The target was a YCII-related domain-containing protein from Coemansia. Its modelled binding site spanned helices and neighbouring loops and mixed hydrophobic with charged side chains. The binder was an antibody Fv, numbered here sequentially along each chain. All structures and outcomes were computed, and none was measured experimentally.

Target sequence: MSAEAASPPSSAADDVPKKTFVVIVSDFKDAEALNRRLSVRQMHLAEATNRRKKGSLVSGGAILDSHDDGKMVGSALVMRADSKEQIIEMLMSDPYTMGKAWDLDTVQIYPYVEADF

Starting design: VH: DVQLQESGPSLVKPSQTLSLTCSVTGDSINLVQRSWIRKFPGNRLEYMGYVSIDGSPSYNPSLKSRISITRDTSKNQYYLDLNSVTTEDTATYYCANDGLGYWGQGTLVTVSA VL: DIVLTQSPATLSVTPGNSVSLSCRASQSRKYNLHWYQQKSHESPRLLIKAGLLRSSGIPSRFSGSGSGTDFTLSINSVETEDFGMYFCQQDKGYLATFGGGTKLEIK

Backbone model:
Amino acid sequence: MSAEAASPPSSAADDVPKKTFVVIVSDFKDAEALNRRLSVRQMHLAEATNRRKKGSLVSGGAILDSHDDGKMVGSALVMRADSKEQIIEMLMSDPYTMGKAWDLDTVQIYPYVEADF
Amino acid sequence: DVQLQESGPSLVKPSQTLSLTCSVTGDSINLVQRSWIRKFPGNRLEYMGYVSIDGSPSYNPSLKSRISITRDTSKNQYYLDLNSVTTEDTATYYCANDGLGYWGQGTLVTVSA
Amino acid sequence: DIVLTQSPATLSVTPGNSVSLSCRASQSRKYNLHWYQQKSHESPRLLIKAGLLRSSGIPSRFSGSGSGTDFTLSINSVETEDFGMYFCQQDKGYLATFGGGTKLEIK
Repeated sequence: MSAEAASPPSSAADDVPKKTFVVIVSDFKDAEALNRRLSVRQMHLAEATNRRKKGSLVSGGAILDSHDDGKMVGSALVMRADSKEQIIEMLMSDPYTMGKAWDLDTVQIYPYVEADF
Repeated sequence: DVQLQESGPSLVKPSQTLSLTCSVTGDSINLVQRSWIRKFPGNRLEYMGYVSIDGSPSYNPSLKSRISITRDTSKNQYYLDLNSVTTEDTATYYCANDGLGYWGQGTLVTVSA
Repeated sequence: DIVLTQSPATLSVTPGNSVSLSCRASQSRKYNLHWYQQKSHESPRLLIKAGLLRSSGIPSRFSGSGSGTDFTLSINSVETEDFGMYFCQQDKGYLATFGGGTKLEIK
């Protein structure tokens, strides 16, 4: 990573969105939510891989309820899109939303800039 | 292009089972959640339930003792069975995709002696 | 159980005027709320996703706003093809429910 934080993006990929966002979303809290998440996880990972290749997903992972035998209870993502509305569209089409794992009433979407260090 | 088509009887007698089929083209039914919705006379919509991608159903609690939603992935069809119907079950029945962006045309089912 | 209360039940409007339709949720929603249009003898059509996103093919005169318990569908400059029923819907978990609807009719 360059030491200069304000450098304009080089760039050329027409499918790479301009703005970066941090996204936090919790799963539903009912006893079956984890089973629903697991049932669609392979589809979710395939979509995440496609989005990473297109540049709309920078990083992502599961939020755990504990480091000690922790169960997945949500997701934290860094995403790129032209707007917050595009982020919401991507979340709505995600297998975790369609499979009733992610509770979009919990979602938090923040503008984000990665620190250069 | 995704299309959904309901089929089944238009008239069912009280106490019988209402059985409907949703045929899906342009999409595989096991890739998304598949729903049944009905519209009563007077324009009230009721979400009846769905079958998830793993084949597990979830039902509206008001219907739980009478409803069954199942699927056959080899035929790309899913089904509604509603037991012990009464005249209060007269409605237009719709099948729909997850997110309710694609709906069938609807089929009117009348429950009458 | 989540109840959605739509008001008014009927809204009479002259084409060209603008209207707002209300949906109140008994519990707070954020993006698990959607709007549908249903014209006579047609299936419902998804208008607004997540309270704010126009579905594909929906004219820009339709917009959605709100959060918490209060959501609004706005139609700027109503056209004759807009008359019909409008429903809000929540889909949090397996407890999807619809509002009672607002009938938009010509004045």

Initially, light CDR-L1 gathered around target Asp105, CDR-L2 lay against target Glu85, Ile88 and Glu89, and CDR-L3 reached target Phe28, Lys100, Asp103 and Asp105. The heavy chain touched target Val40 and Lys100.

## Trial 1: heavy 54, light 93

With heavy aspartate 54 to tyrosine and light glycine 93 to asparagine, predicted binding strength seemed lower than for the starting design, which was retained. Heavy Tyr54 turned a marginal contact with target Ser39 into packing and a hydrogen bond to its backbone. However, light Asn93 found no steady partner, and target Lys100 lost its packing with heavy Gln33 and its backbone hydrogen bond with light Asp91. These losses may have outweighed the gain.

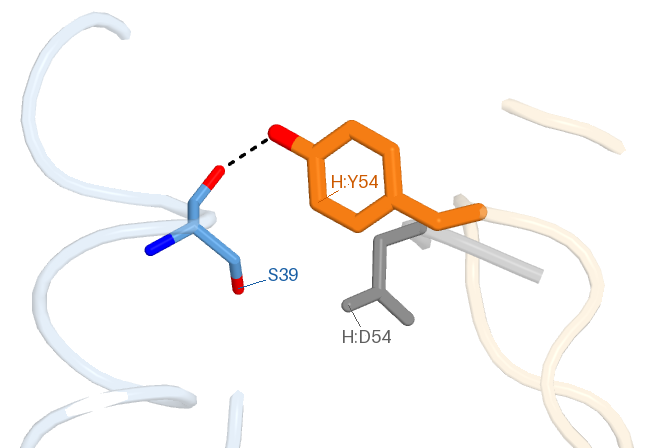
Heavy aspartate 54 to tyrosine beside target Ser39, with the old side chain gray, the new one orange and the target blue. In every panel, a dashed line is a polar contact in that particular model; some don't hold up in repeat predictions, and the text doesn't count them.

## Trial 2: heavy 33, light 92

After heavy glutamine 33 to methionine and light lysine 92 to valine, modelled binding improved, and both mutations were carried forward. Heavy Gln33 had packed only against target Lys100, whereas the flexible, nonpolar methionine also reached target Arg36 and Gly99. Light Val92 gave up the lysine's contacts, including salt bridges to target Asp103 and Asp105, and light Asp91 lost its bonds to target Lys100. Broader packing, including that of light Asn32 on target Leu104, may have compensated.

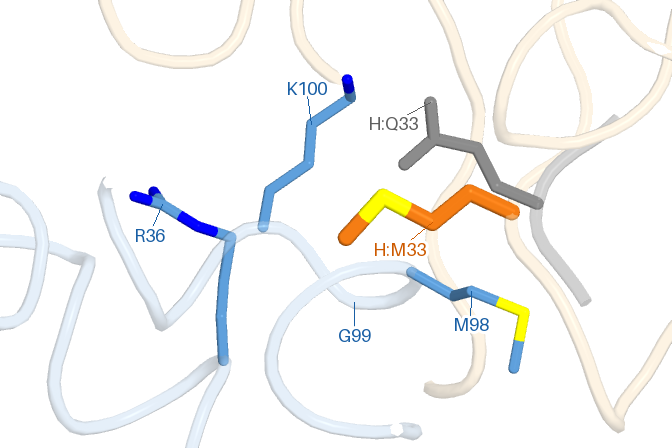
Heavy glutamine 33 to methionine, with target Arg36, Met98, Gly99 and Lys100.

## Trial 3: light 29 and 93

The variant with light arginine 29 to asparagine and light glycine 93 to isoleucine fell sharply in predicted affinity and was discarded. It could not be placed reliably on the target. Removing the salt bridge from light Arg29 to target Asp105, or crowding target Phe28 with a branched side chain, could have been responsible.

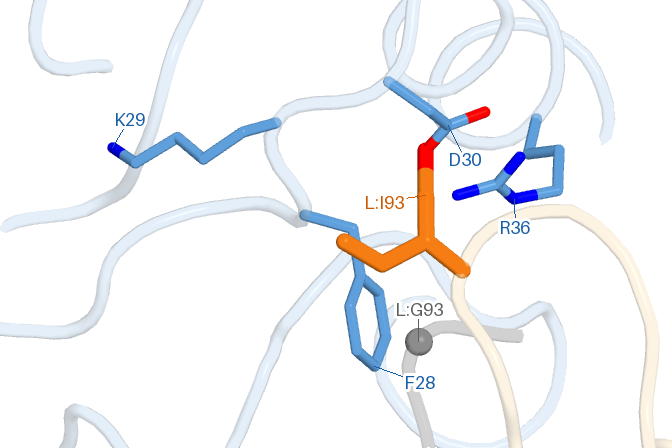
Light glycine 93 to isoleucine, with target Phe28, Lys29, Asp30 and Arg36.

## Trial 4: heavy 31, light 93

For heavy leucine 31 to serine and light glycine 93 to alanine, the computed verdict on binding was favorable, and both were kept. Light Ala93 packed against target Phe28, which glycine had only grazed, while heavy Ser31 lost most of the leucine's contact with target Met43. A methyl group against the aromatic ring was a plausible source of the gain, although neither mutation was tested alone.

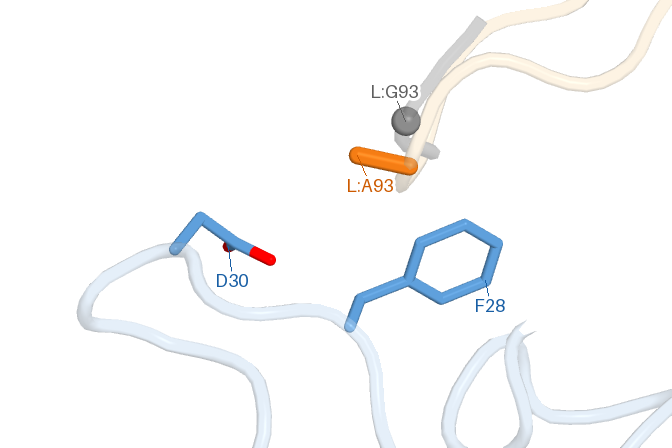
Light glycine 93 to alanine, with target Phe28 and Asp30.

## Trial 5: light 28 and 49

With light serine 28 to aspartate and light lysine 49 to valine, predicted binding seemed far weaker than for the best design so far, and neither was kept. No dependable pose emerged. Light Lys49, a framework residue, had paired with target Glu89 and packed against target Met92, and valine lacked both its charge and its reach. Light Asp28 may also have repelled target Asp105.

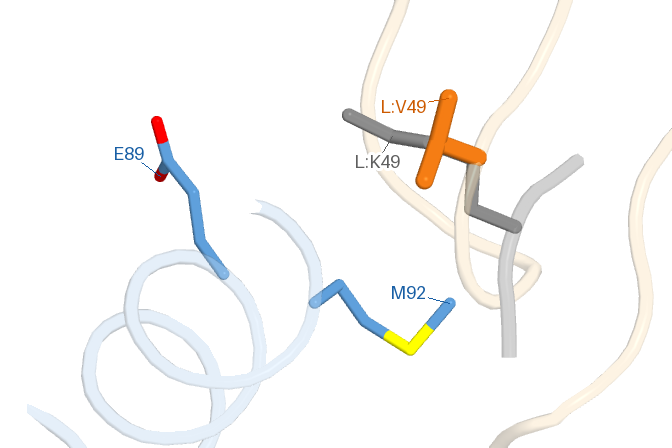
Light lysine 49 to valine, with target Glu89 and Met92.

## Trial 6: light 32 and 53

After light asparagine 32 to lysine and light leucine 53 to lysine, expected binding was greatly reduced, and the pair was dropped. The variant's placement was uncertain. Light Asn32 had hydrogen-bonded to target Asp103 and Asp105, and light Leu53 had rested on target Glu85, Ile88 and Glu89. Even near these acidic residues, positive charge apparently could not replace a close fit.

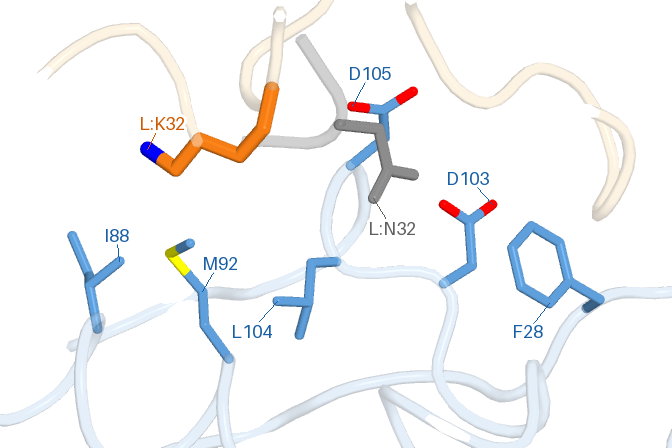
Light asparagine 32 to lysine, with target residues including Asp103, Leu104 and Asp105.

## Trial 7: heavy 32, light 94

The variant with heavy valine 32 to proline and light tyrosine 94 to arginine increased in predicted affinity and became the best design so far. Heavy Val32 had lacked a steady contact, whereas proline settled against the hydrophobic target residues Val40, Met43 and Met98. Light Arg94 exchanged the tyrosine's packing on target Arg36 for packing on target Asp30, although its charge remained close to that arginine.

Nearby, light Ala93 also reached target Asp30, while target Lys100 regained its salt bridge with light Asp91 and formed a backbone hydrogen bond with light Val92. Either set of gains could have contributed.

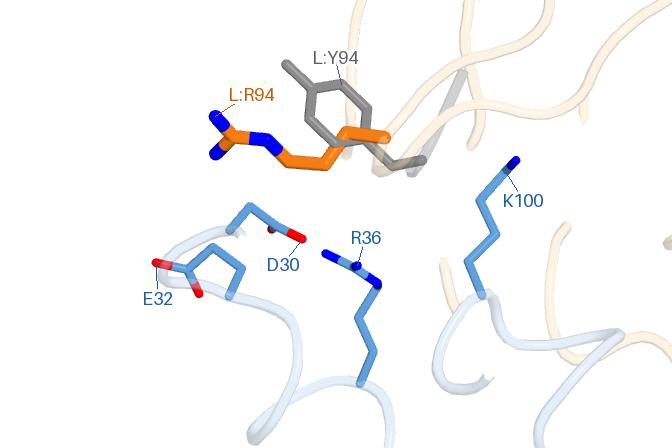
Light tyrosine 94 to arginine, with target Asp30, Glu32, Arg36 and Lys100.

## Trial 8: heavy 32, light 34

For heavy proline 32 to histidine and light histidine 34 to tyrosine, the binding prediction was unfavorable, and both were rejected. Heavy His32 kept target Met98 but lost target Val40 and Met43, which heavy Ile53 picked up. Light Tyr34 still packed against target Met92, but light Lys49, light Ala93 and heavy Asp98 each lost packing. The polar histidine may have suited the hydrophobic patch less well than proline.

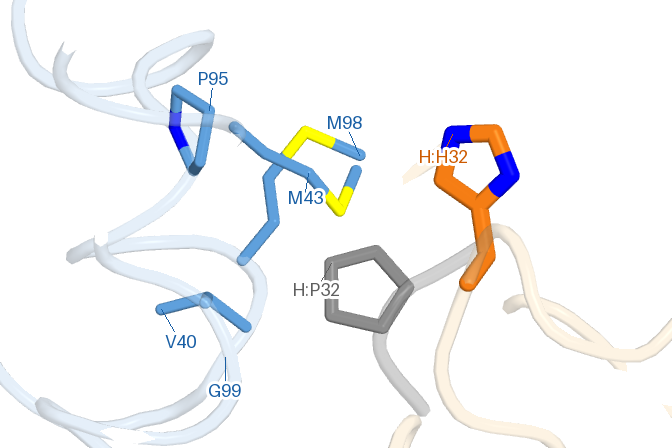
Heavy proline 32 to histidine, with target residues including Val40, Met43 and Met98.

## Trial 9: light 29 and 31

With light arginine 29 to valine and light tyrosine 31 to arginine, computed binding strength seemed far lower, so the best design so far stood. No reliable complex was obtained. The mutations removed a salt bridge to target Asp105 and put a charge where an aromatic ring had covered target Ile88, Leu104 and Val107, and either could have been costly.

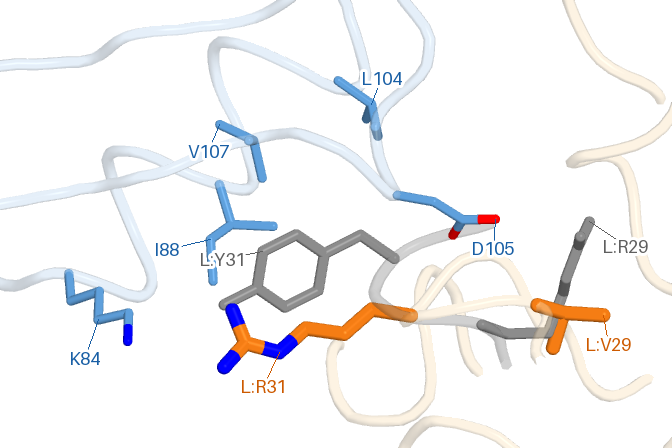
Light tyrosine 31 to arginine and arginine 29 to valine, overlaid on the earlier design's pose, with target Lys84, Ile88, Leu104, Asp105 and Val107.

## Trial 10: light 28 and 32

After light serine 28 to isoleucine and light asparagine 32 to proline, modelled binding dropped steeply, and neither was retained. Light Ile28 made no stable contact. Light Pro32 packed against target Ile88 and Met92, while light His34, Lys49 and Ala50 lost their packing on that methionine. Proline cannot donate hydrogen bonds, so losing those to target Asp103 and Asp105 probably mattered.

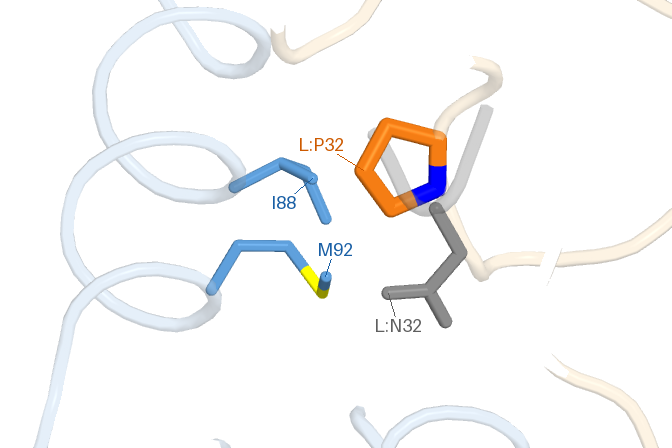
Light asparagine 32 to proline, with the earlier binder overlaid on the new pose beside target Ile88 and Met92.

## Trial 11: light 32 and 93

The variant with light asparagine 32 to leucine and light alanine 93 to serine decreased in predicted affinity and was set aside. Light Leu32 packed against target Phe28, Leu104 and Asp105 without the asparagine's hydrogen bonds, suggesting that similar size was insufficient. The more polar light Ser93 only brushed target Phe28 and Asp30, where alanine had packed.

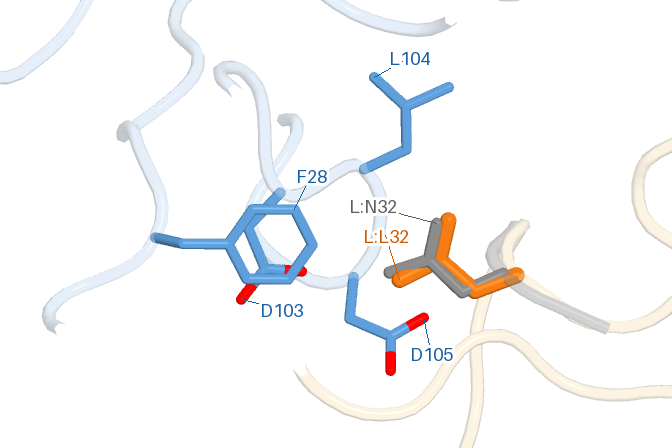
Light asparagine 32 to leucine, with target Phe28, Asp103, Leu104 and Asp105.

## Trial 12: light 53 and 92

For light leucine 53 to threonine and light valine 92 to asparagine, the computed binding verdict was unfavorable, and neither was adopted. Light Asn92 preserved the backbone hydrogen bond to target Lys100. The shorter light Thr53 only skimmed target Glu85 and Glu89, and both it and light Leu52 lost their packing on target Ile88. Poorer coverage of this helix was a likely cause.

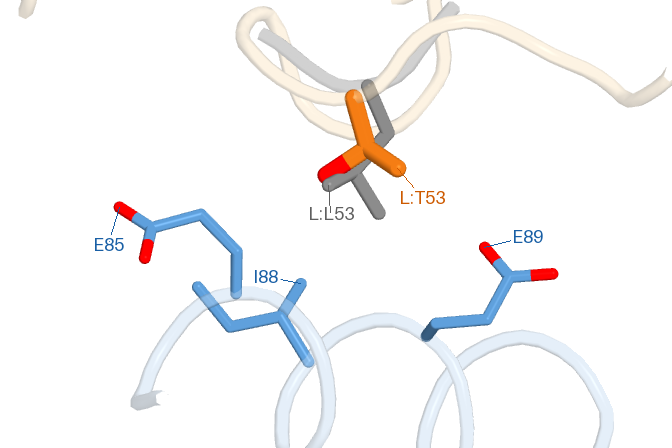
Light leucine 53 to threonine, with target Glu85, Ile88 and Glu89.

## Trial 13: light 31 and 32

With light tyrosine 31 to histidine and light asparagine 32 to aspartate, predicted binding seemed much weaker than for the best design so far, which was kept. The pose was too uncertain to assign contacts. Light Asp32 would plausibly repel target Asp103 and Asp105, and light His31 offered a smaller, more polar ring to a hydrophobic surface.

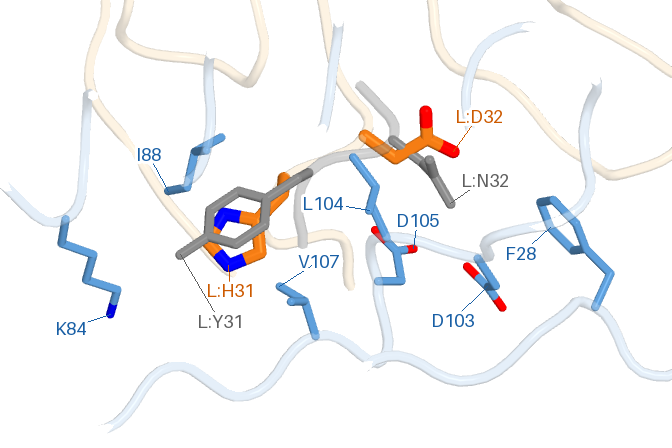
Light tyrosine 31 to histidine and asparagine 32 to aspartate, with target residues including Ile88, Asp103, Leu104, Asp105 and Val107.

## Trial 14: heavy 98, light 31

After heavy aspartate 98 to asparagine and light tyrosine 31 to phenylalanine, expected binding was essentially unchanged, and the mutations were not carried forward. Light Phe31 preserved the packing on target Ile88, Leu104 and Val107, suggesting that the ring mattered more than the hydroxyl. New backbone-mediated hydrogen bonds, from light Phe31 to target Asp105 and from heavy Asn98 to target Met98, brought no evident net benefit.

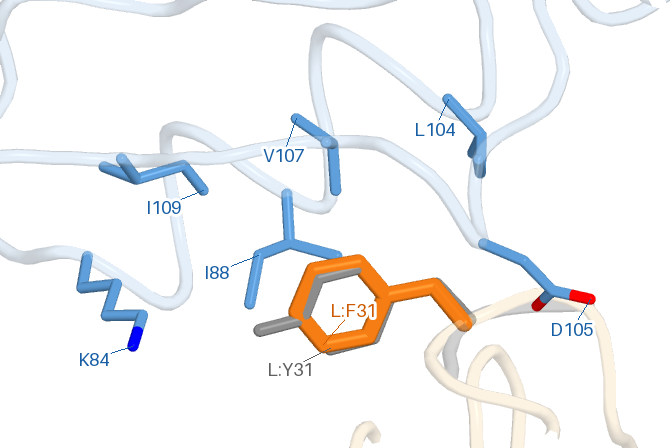
Light tyrosine 31 to phenylalanine, with target residues including Ile88, Leu104, Asp105 and Val107.

## Trial 15: heavy 53, light 50

The variant with heavy isoleucine 53 to phenylalanine and light alanine 50 to isoleucine showed a large decrease in predicted affinity and was discarded. Heavy Phe53 firmed up a faint contact with target Met43, and light Ile50 reached target Ile88 as well as Met92. Meanwhile, heavy Pro32 traded target Val40 for Pro95, heavy Tyr50 lost target Lys100, and heavy Asp98 lost target Met98. The added bulk may have shifted the heavy chain out of place.

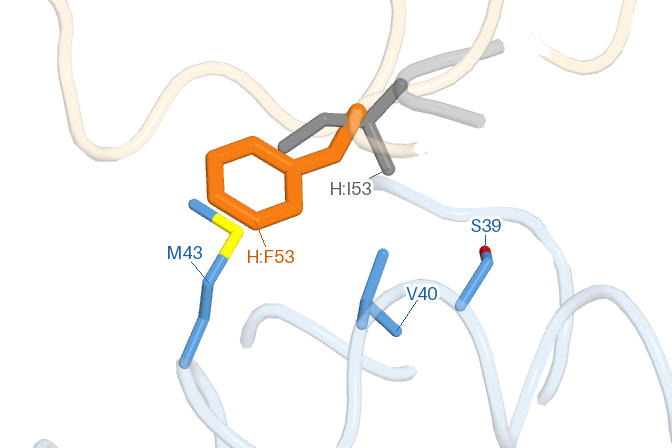
Heavy isoleucine 53 to phenylalanine, with target Ser39, Val40 and Met43.

## Final design and target preferences

The overall best design came from trial 7. It had a confidently modelled interface and was predicted to bind far better than the start. It combined heavy Ser31, Pro32 and Met33 with light Val92, Ala93 and Arg94.

Final design: VH: DVQLQESGPSLVKPSQTLSLTCSVTGDSINSPMRSWIRKFPGNRLEYMGYVSIDGSPSYNPSLKSRISITRDTSKNQYYLDLNSVTTEDTATYYCANDGLGYWGQGTLVTVSA VL: DIVLTQSPATLSVTPGNSVSLSCRASQSRKYNLHWYQQKSHESPRLLIKAGLLRSSGIPSRFSGSGSGTDFTLSINSVETEDFGMYFCQQDVARLATFGGGTKLEIK

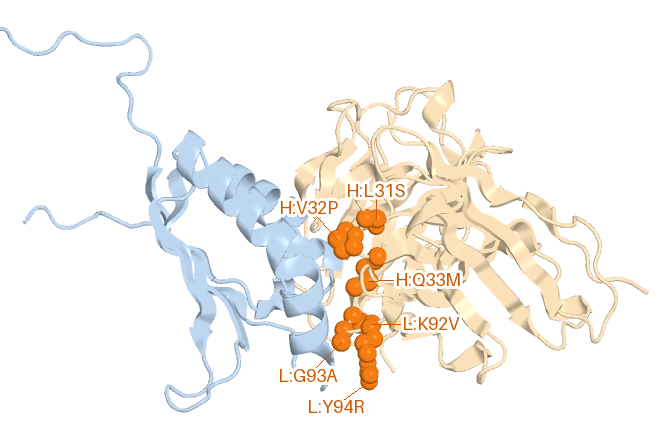
The final complex, with the target pale blue, the binder pale orange and side chains that differ from the start as orange spheres.

Because mutations came in pairs, preferences at single positions remained inferences. In the light chain, the predictions favored a positive Arg29 and a neutral, hydrogen-bonding Asn32 at the target's Asp103 to Asp105 loop, with tyrosine or phenylalanine at light 31 over target Ile88, Leu104 and Val107. They also favored light Lys49 beside target Glu89, a nonpolar light Leu53 on the same helix, and a small light Ala93 against target Phe28. In the heavy chain, they favored nonpolar Pro32 on target Val40, Met43 and Met98, and Met33 beside target Lys100, which light Asp91 and the CDR-L3 backbone also held.

The predictions disfavored variants that replaced light Asn32, removed the salt bridges at light 29 or 49, made light 31 or 53 more polar, went beyond alanine in size at light 93, or enlarged heavy 53 and light 50 together.